The target is a bacterial DUF2442 domain-containing protein, or possibly one domain of it: MVEVNKAKYLGDYVINLSFNNGRSGNVNLEESLFNDKRAAFAVLRDKSEFSKFKVEHSTLVWGDEFELAAEYLFFLAFKDDPELQDQFKAWGYVA

The starting binder is a nanobody (VHH): EVQLVESGGGLVQAGGSLRLSCVASGIDIRLEEMAWYRQPPGNERDWVATIDKKFKLKADSVKGRFTVSRDNAKNTLYLQMNSLEPEDTATYYCWDDDNGIWGQGTLVTVSS

Folding the sequences together gives this model.
Amino acid sequence: MVEVNKAKYLGDYVINLSFNNGRSGNVNLEESLFNDKRAAFAVLRDKSEFSKFKVEHSTLVWGDEFELAAEYLFFLAFKDDPELQDQFKAWGYVA
Amino acid sequence: EVQLVESGGGLVQAGGSLRLSCVASGIDIRLEEMAWYRQPPGNERDWVATIDKKFKLKADSVKGRFTVSRDNAKNTLYLQMNSLEPEDTATYYCWDDDNGIWGQGTLVTVSS
């Protein structure tokens, strides 16, 4: 089970994440926030609101109401890693 | 055929907890946007919480008290309800947004 251990805001929509498997990487959430039209994502397009994330429930959480899946964050951080593509397919993030 | 079957409702005292289940068939809930709604007696159906592979979201009225989750191996959606109040009394429905399918509902009654 993938878990987020630490998060560091790097500005804009970029967060450095450390995961429980020892990997760390940068996640840029800009595409996620601007290409998904659901209202939950629209609030976070404001960088002042975006920067208010916390690590709770082993993932990124905004307020007490919105959280991203840790597997999704791991996918975004490492989506080009050829060794992980079977995992991402099993999770339903790639075809 | 897509079917959603809710269970776990019942009578509970204020301050208590219940966990509702929604067992899905005919779909893979891992790939779906799923939600919980509730219909209080004599009122319209209100959104409670949504979950998909990217995120979870819940209504302001239940934040801090309710948690949506799923068990992909059991193809089951859950709603954990804590610190229940009489105002939470409603029939709770599971919803598959991608297919437009409702479950049949499970009644939750919270007594004072």

Residues are numbered sequentially along each chain, without an antibody numbering scheme. Every structure and binding outcome here is computed, and none is measured.

The site centres on a target strand running from Glu65 to Leu68, flanked by the helical Ala40, Phe41 and Tyr72 and by loops carrying Asp36, Arg38, Asp64, Gly92 and Tyr93. The binder's CDR2 lies along this strand, where its Lys54, Lys56 and Lys58 form backbone hydrogen bonds with the target's Ala69, Glu67 and Glu65, respectively. The binder's Glu33 and Asp52 form salt bridges with the target's Arg38. This starting design is the first running best.

We begin in CDR1 with L31M, whose interface is predicted to bind no differently. The binder's Leu31 only grazes the target's Gly92, while the longer methionine rests against it. A glycine offers little surface to bury, which may be why the closer contact earns nothing. Leu31 stays.

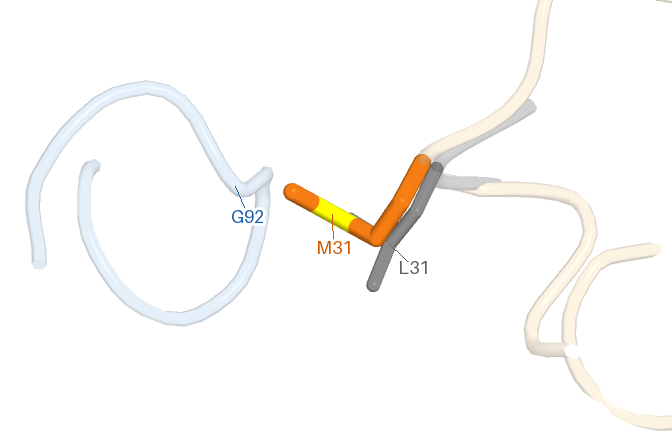
L31M beside the target's Gly92, with the old side chain in gray, the new one in orange and target residues in blue. These views use one predicted model apiece and draw its polar contacts as dashes; some don't hold up in repeat predictions, and the text doesn't count them.

The K53A variant is expected to bind about as well as the running best. In CDR2, Lys53 hydrogen-bonds to the backbone of the target's Gly92, lies against Tyr93 and bonds to Tyr93 through its own backbone. Alanine keeps the Tyr93 contacts but loses the bond to Gly92, and the binder's Leu57 leaves the target's Ala40. The lysine's charged tip therefore seems to contribute little. With no gain, the replacement is dropped.

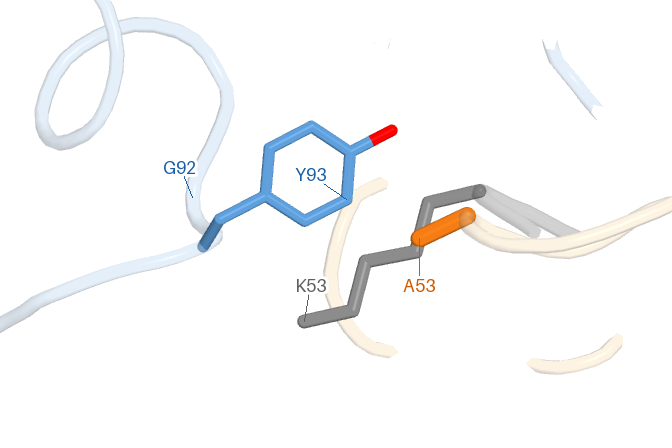
K53A with the target's Gly92 and Tyr93.

With K53R, the binder is predicted to hold the target less firmly. Arginine makes the same contacts with Gly92 and Tyr93 as lysine, so these do not explain the decline. Its bulkier end may be harder to accommodate, and Lys53 remains.

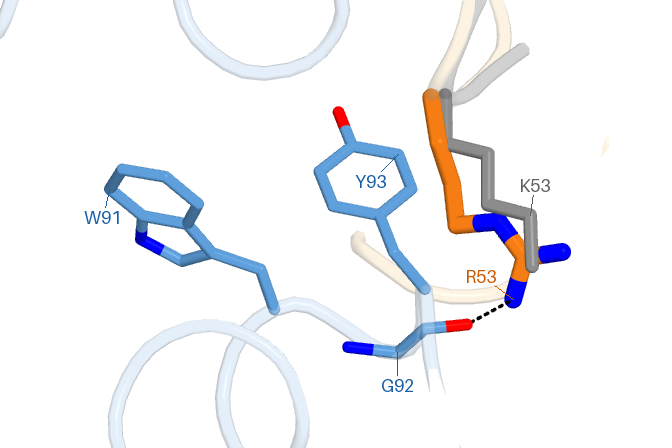
K53R with the target's Trp91, Gly92 and Tyr93.

If F55D is introduced, binding is expected to weaken sharply. Phe55 of CDR2 nestles among the target's Arg38, Phe41, Phe66 and Leu68, whereas the aspartate variant cannot be placed reliably on the target at all. The likely cause is that a short, charged side chain cannot fill a largely hydrophobic pocket and is costly to strip of water, even near an arginine. Phe55 is retained.

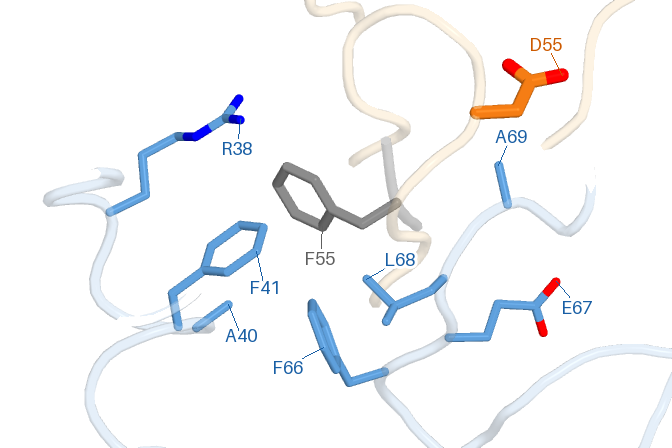
F55D laid onto the earlier design's pose, among target residues including Arg38, Phe41, Phe66 and Leu68.

For L57M+D98N+G100K, the prediction is improved binding. Met57 in CDR2 covers the target's Ala40 and Phe66, as leucine does, and the CDR3 positions 98 and 100 have no lasting target contact before or after. Flexible methionine may fit this surface better, or the added positive charge may suit the acidic target, but the trial cannot apportion credit. All three replacements enter the running best.

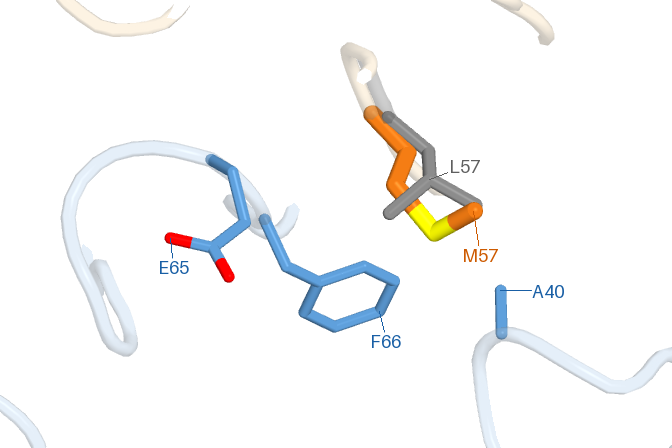
L57M with the target's Ala40, Glu65 and Phe66.

For the R30M+E33M+F55Y variant, the modelled interface binds far worse. In CDR1, Arg30's hydrogen bond to the backbone of the target's Ala90 gives way to a glancing contact with Ala90 and Trp91, and Glu33's salt bridge with Arg38 becomes simple packing. Tyr55 keeps phenylalanine's neighbours and adds a hydrogen bond to Arg38. The lost polar contacts could be responsible, as could a hydroxyl crowding the pocket. None of these replacements is kept.

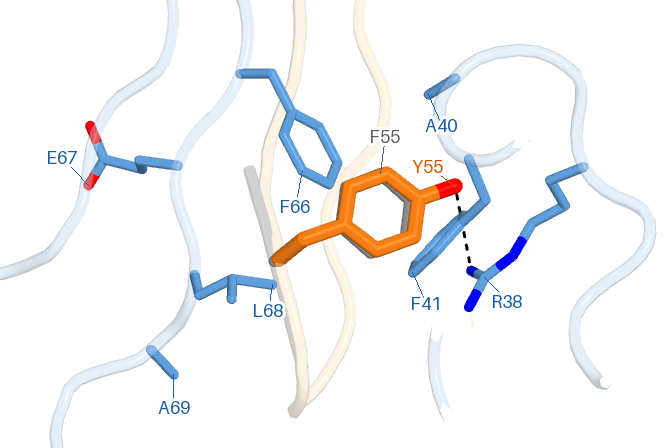
F55Y among target residues including Arg38, Phe41, Phe66 and Leu68.

The K53W variant is predicted to bind much less avidly than the running best. Tryptophan keeps the Tyr93 contacts and reaches the target's Tyr72, but gives up the hydrogen bond to Gly92. Since alanine loses that bond harmlessly, the rigid ring's bulk is the more plausible problem, and the variant is set aside.

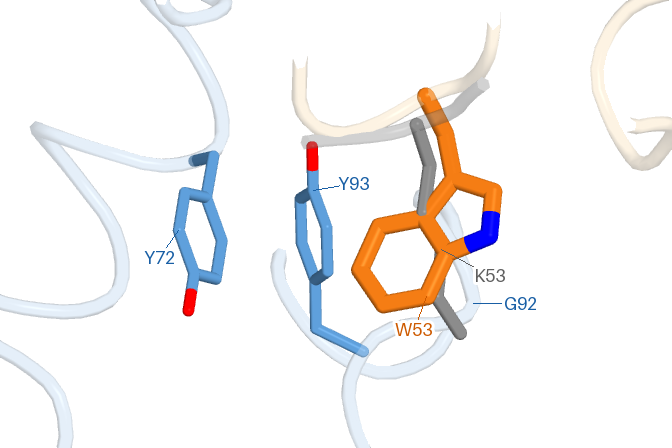
K53W with the target's Tyr72, Gly92 and Tyr93.

With K53I+K56R, the binder is predicted to hold the target more firmly. Ile53 trades the hydrogen bond to Gly92 for packing against both Gly92 and Tyr93, and its backbone still bonds to Tyr93. A compact nonpolar side chain plausibly suits this spot. In CDR2's strand contact, Arg56 lies along the target's Glu67 and pairs with its backbone just as lysine does. This trial alone cannot separate the two effects, and the pair passes into the running best.

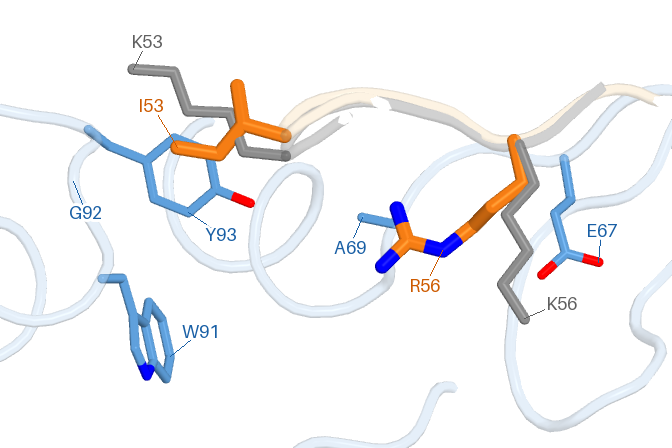
K53I+K56R with the target's Glu67, Ala69, Gly92 and Tyr93.

If the reversion R56K is introduced, computed binding weakens. The Glu67 contacts look unchanged, but elsewhere the binder's Lys54 leaves the target's Phe41, Phe55 leaves Ala40, and the framework's Lys63 loses a salt bridge with Glu65. Arg56 thus matters in its own right, perhaps by steadying the way CDR2 sits along the strand, and it stays.

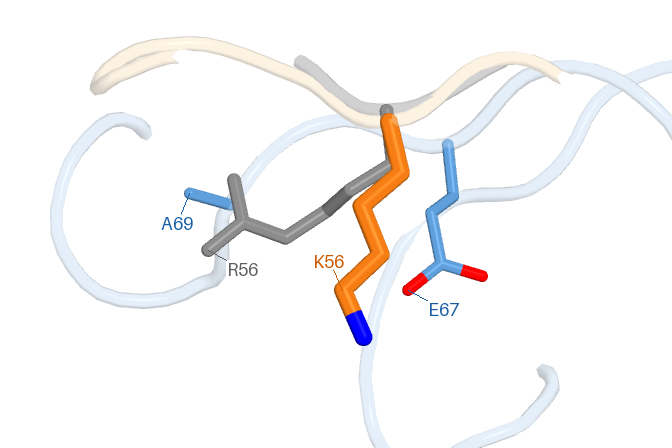
R56K with the target's Glu67 and Ala69.

The prediction for E33D+K54R+R56K is severely impaired binding. Asp33, shorter than glutamate, scarcely reaches the target's Arg38, and the salt bridge is lost. Arg54 keeps lysine's salt bridge with Asp36 and its contacts with Ala69 and Tyr72, but not with Phe41. Lys56 retains the Glu67 contacts, while the binder's Phe55 again leaves Ala40. R56K is already unfavourable alone, so the deeper fall suggests a further cost from at least one of the others. The running best is unchanged.

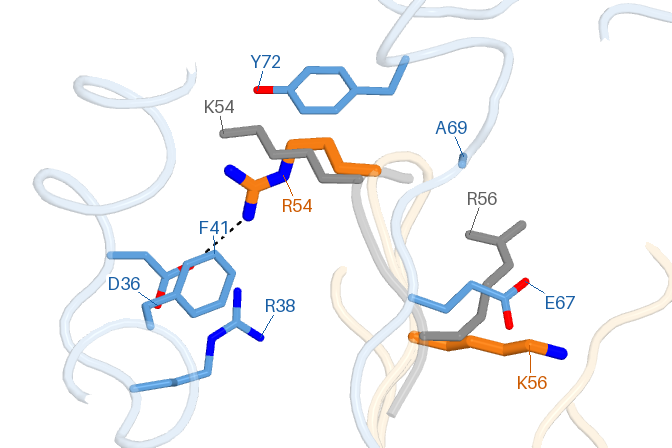
K54R+R56K with target residues including Asp36, Arg38, Glu67 and Tyr72.

For K54R alone, the interface is predicted to bind no differently. Arginine again keeps Asp36, Ala69 and Tyr72 and loses Phe41. Around it, the binder's Arg56 gains a salt bridge with Glu67 and Met57 meets Arg38, while Asp52 loses its bridge to Arg38 and Phe55 draws away from Arg38 and Ala40. These shifts apparently balance, and Lys54 stays. Suspicion for the previous trial's extra loss now falls on E33D, although it has not been tested alone.

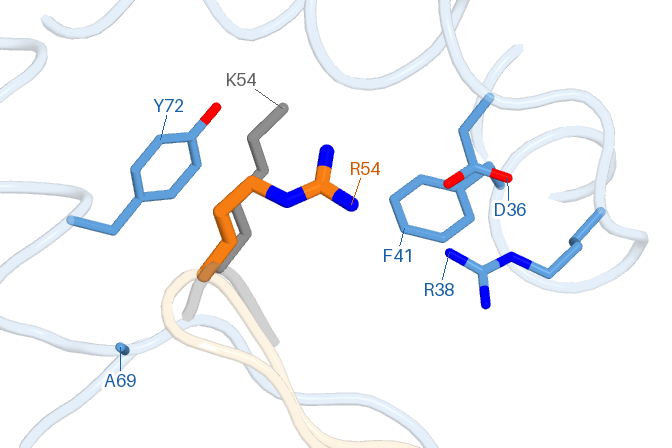
K54R with the target's Asp36, Arg38, Phe41, Ala69 and Tyr72.

The I53V variant is predicted to bind less avidly than the running best. Valine keeps the Tyr93 contacts but, being a carbon shorter, no longer rests on the target's Gly92. Isoleucine's extra reach appears useful, and it is retained.

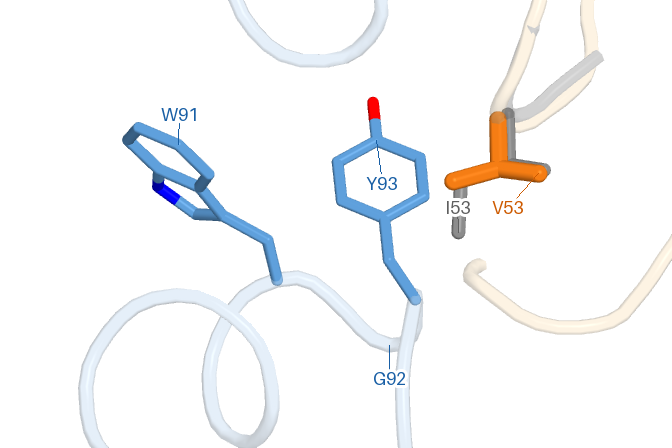
I53V with the target's Trp91, Gly92 and Tyr93.

With K54M, the binder is expected to hold the target less firmly. Methionine preserves the packing on Phe41 and Tyr72 and the backbone bond to Ala69. It escapes the like charge of the target's Arg38 but forfeits the salt bridge with Asp36, and the binder's Phe55 slips off Ala40. Since arginine is tolerated here, a positive charge seems preferable in this design. Lys54 remains.

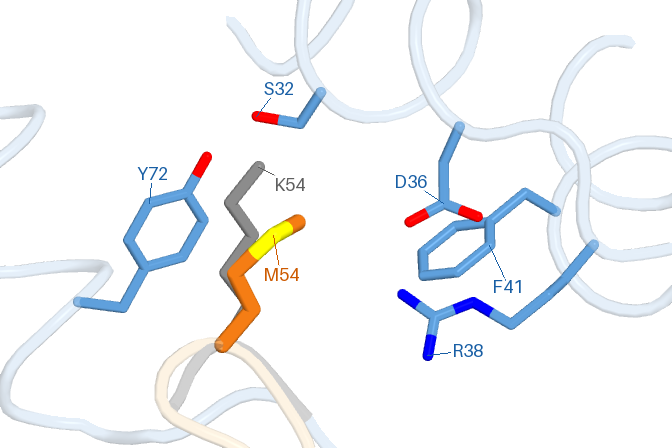
K54M with the target's Asp36, Arg38, Phe41 and Tyr72.

If I53W is introduced, predicted binding falls steeply. Tryptophan again holds Tyr93 and reaches Tyr72, but loses the packing on Gly92. The binder's Arg30, Phe55 and Lys63 also lose their links to Ala90, Ala40 and Glu65, respectively. Such scattered losses suggest that the large ring shifts the whole binder, and Ile53 stays.

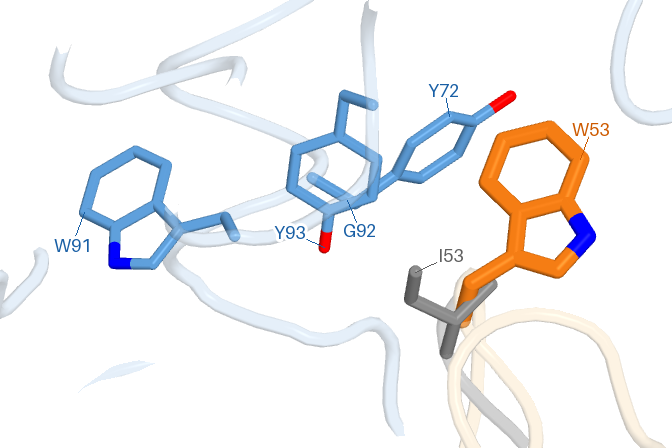
I53W with the target's Tyr72, Trp91, Gly92 and Tyr93.

For D52N, the prediction is improved binding. Asp52 in CDR2 forms a salt bridge with the target's Arg38, whereas asparagine has no persistent target contact. The binder's Arg56 gains a salt bridge with Glu67 and Met57 settles against Arg38, while Lys54 moves away from Asp36, Arg38 and Phe41. The contacts do not fully explain the gain. Removing a negative charge may suit the acidic target, with the binder's Glu33 still pairing with Arg38. Evidently Lys54's bridge to Asp36 is dispensable in this setting. Asn52 joins the running best.

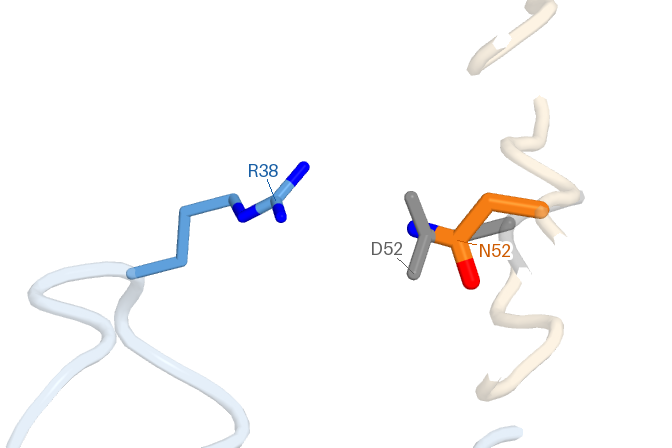
D52N with the target's Arg38.

For the K58R variant, the modelled interface binds no differently. Arginine keeps this CDR2 position's packing and backbone pairing with the target's Glu65, and adds a salt bridge and a hydrogen bond to Asp64. The binder's Lys63 also regains its bridge to Glu65. Surface charge pairs compete with water, which may explain why the additions bring no benefit. Lys58 is kept.

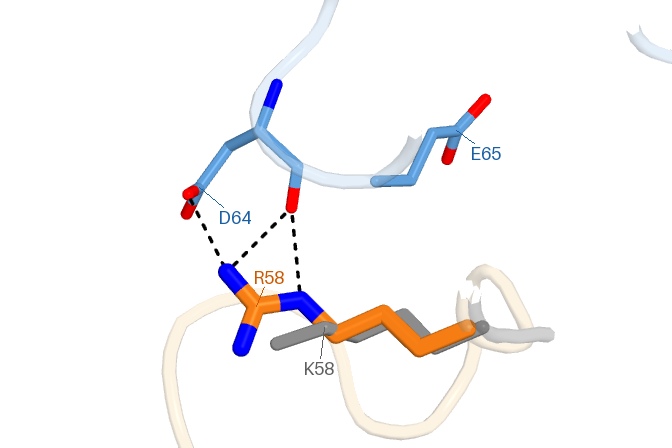
K58R with the target's Asp64 and Glu65.

The best design overall carries D52N+K53I+K56R+L57M+D98N+G100K. It has a confidently modelled interface and is predicted to bind far better than the starting nanobody.

Its sequence is: EVQLVESGGGLVQAGGSLRLSCVASGIDIRLEEMAWYRQPPGNERDWVATINIKFRMKADSVKGRFTVSRDNAKNTLYLQMNSLEPEDTATYYCWDDNNKIWGQGTLVTVSS

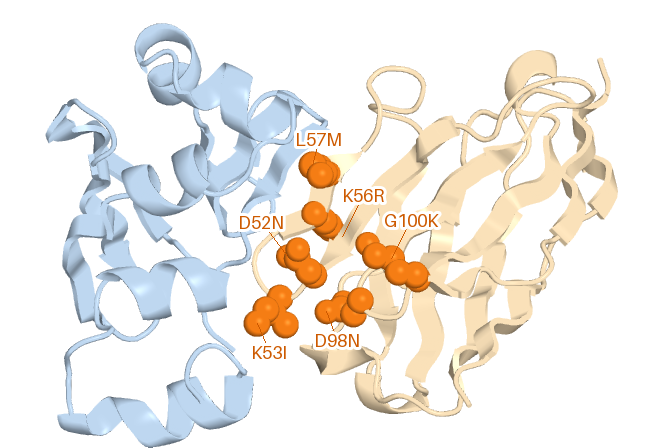
The whole final complex, with the target in pale blue, the binder in pale orange and the side chains that differ from the start as orange spheres.

For this target, the predictions favour an interface carried by binder positions 53 to 58, with CDR2 paired backbone to backbone along the target's stretch from Glu65 to Ala69. Phe55 fills the hydrophobic pocket of Phe41, Phe66 and Leu68, and Met57, though never tested alone, packs beside it. Position 53 does best with isoleucine, long enough to cover Gly92 and Tyr93 without apparent crowding. Positive side chains suit the positions between: lysine or arginine at 54 and 58, and arginine in particular at 56, over the target's Glu67. Near the target's Arg38, the predictions favour neutral asparagine at 52 and probably a full-length glutamate at 33.

They disfavour aspartate at 55, methionine at 54, and arginine or especially tryptophan at 53, where valine also falls short of isoleucine. Added contacts alone are a poor guide, since a new salt bridge can leave predicted binding unchanged and removing one can accompany an improvement.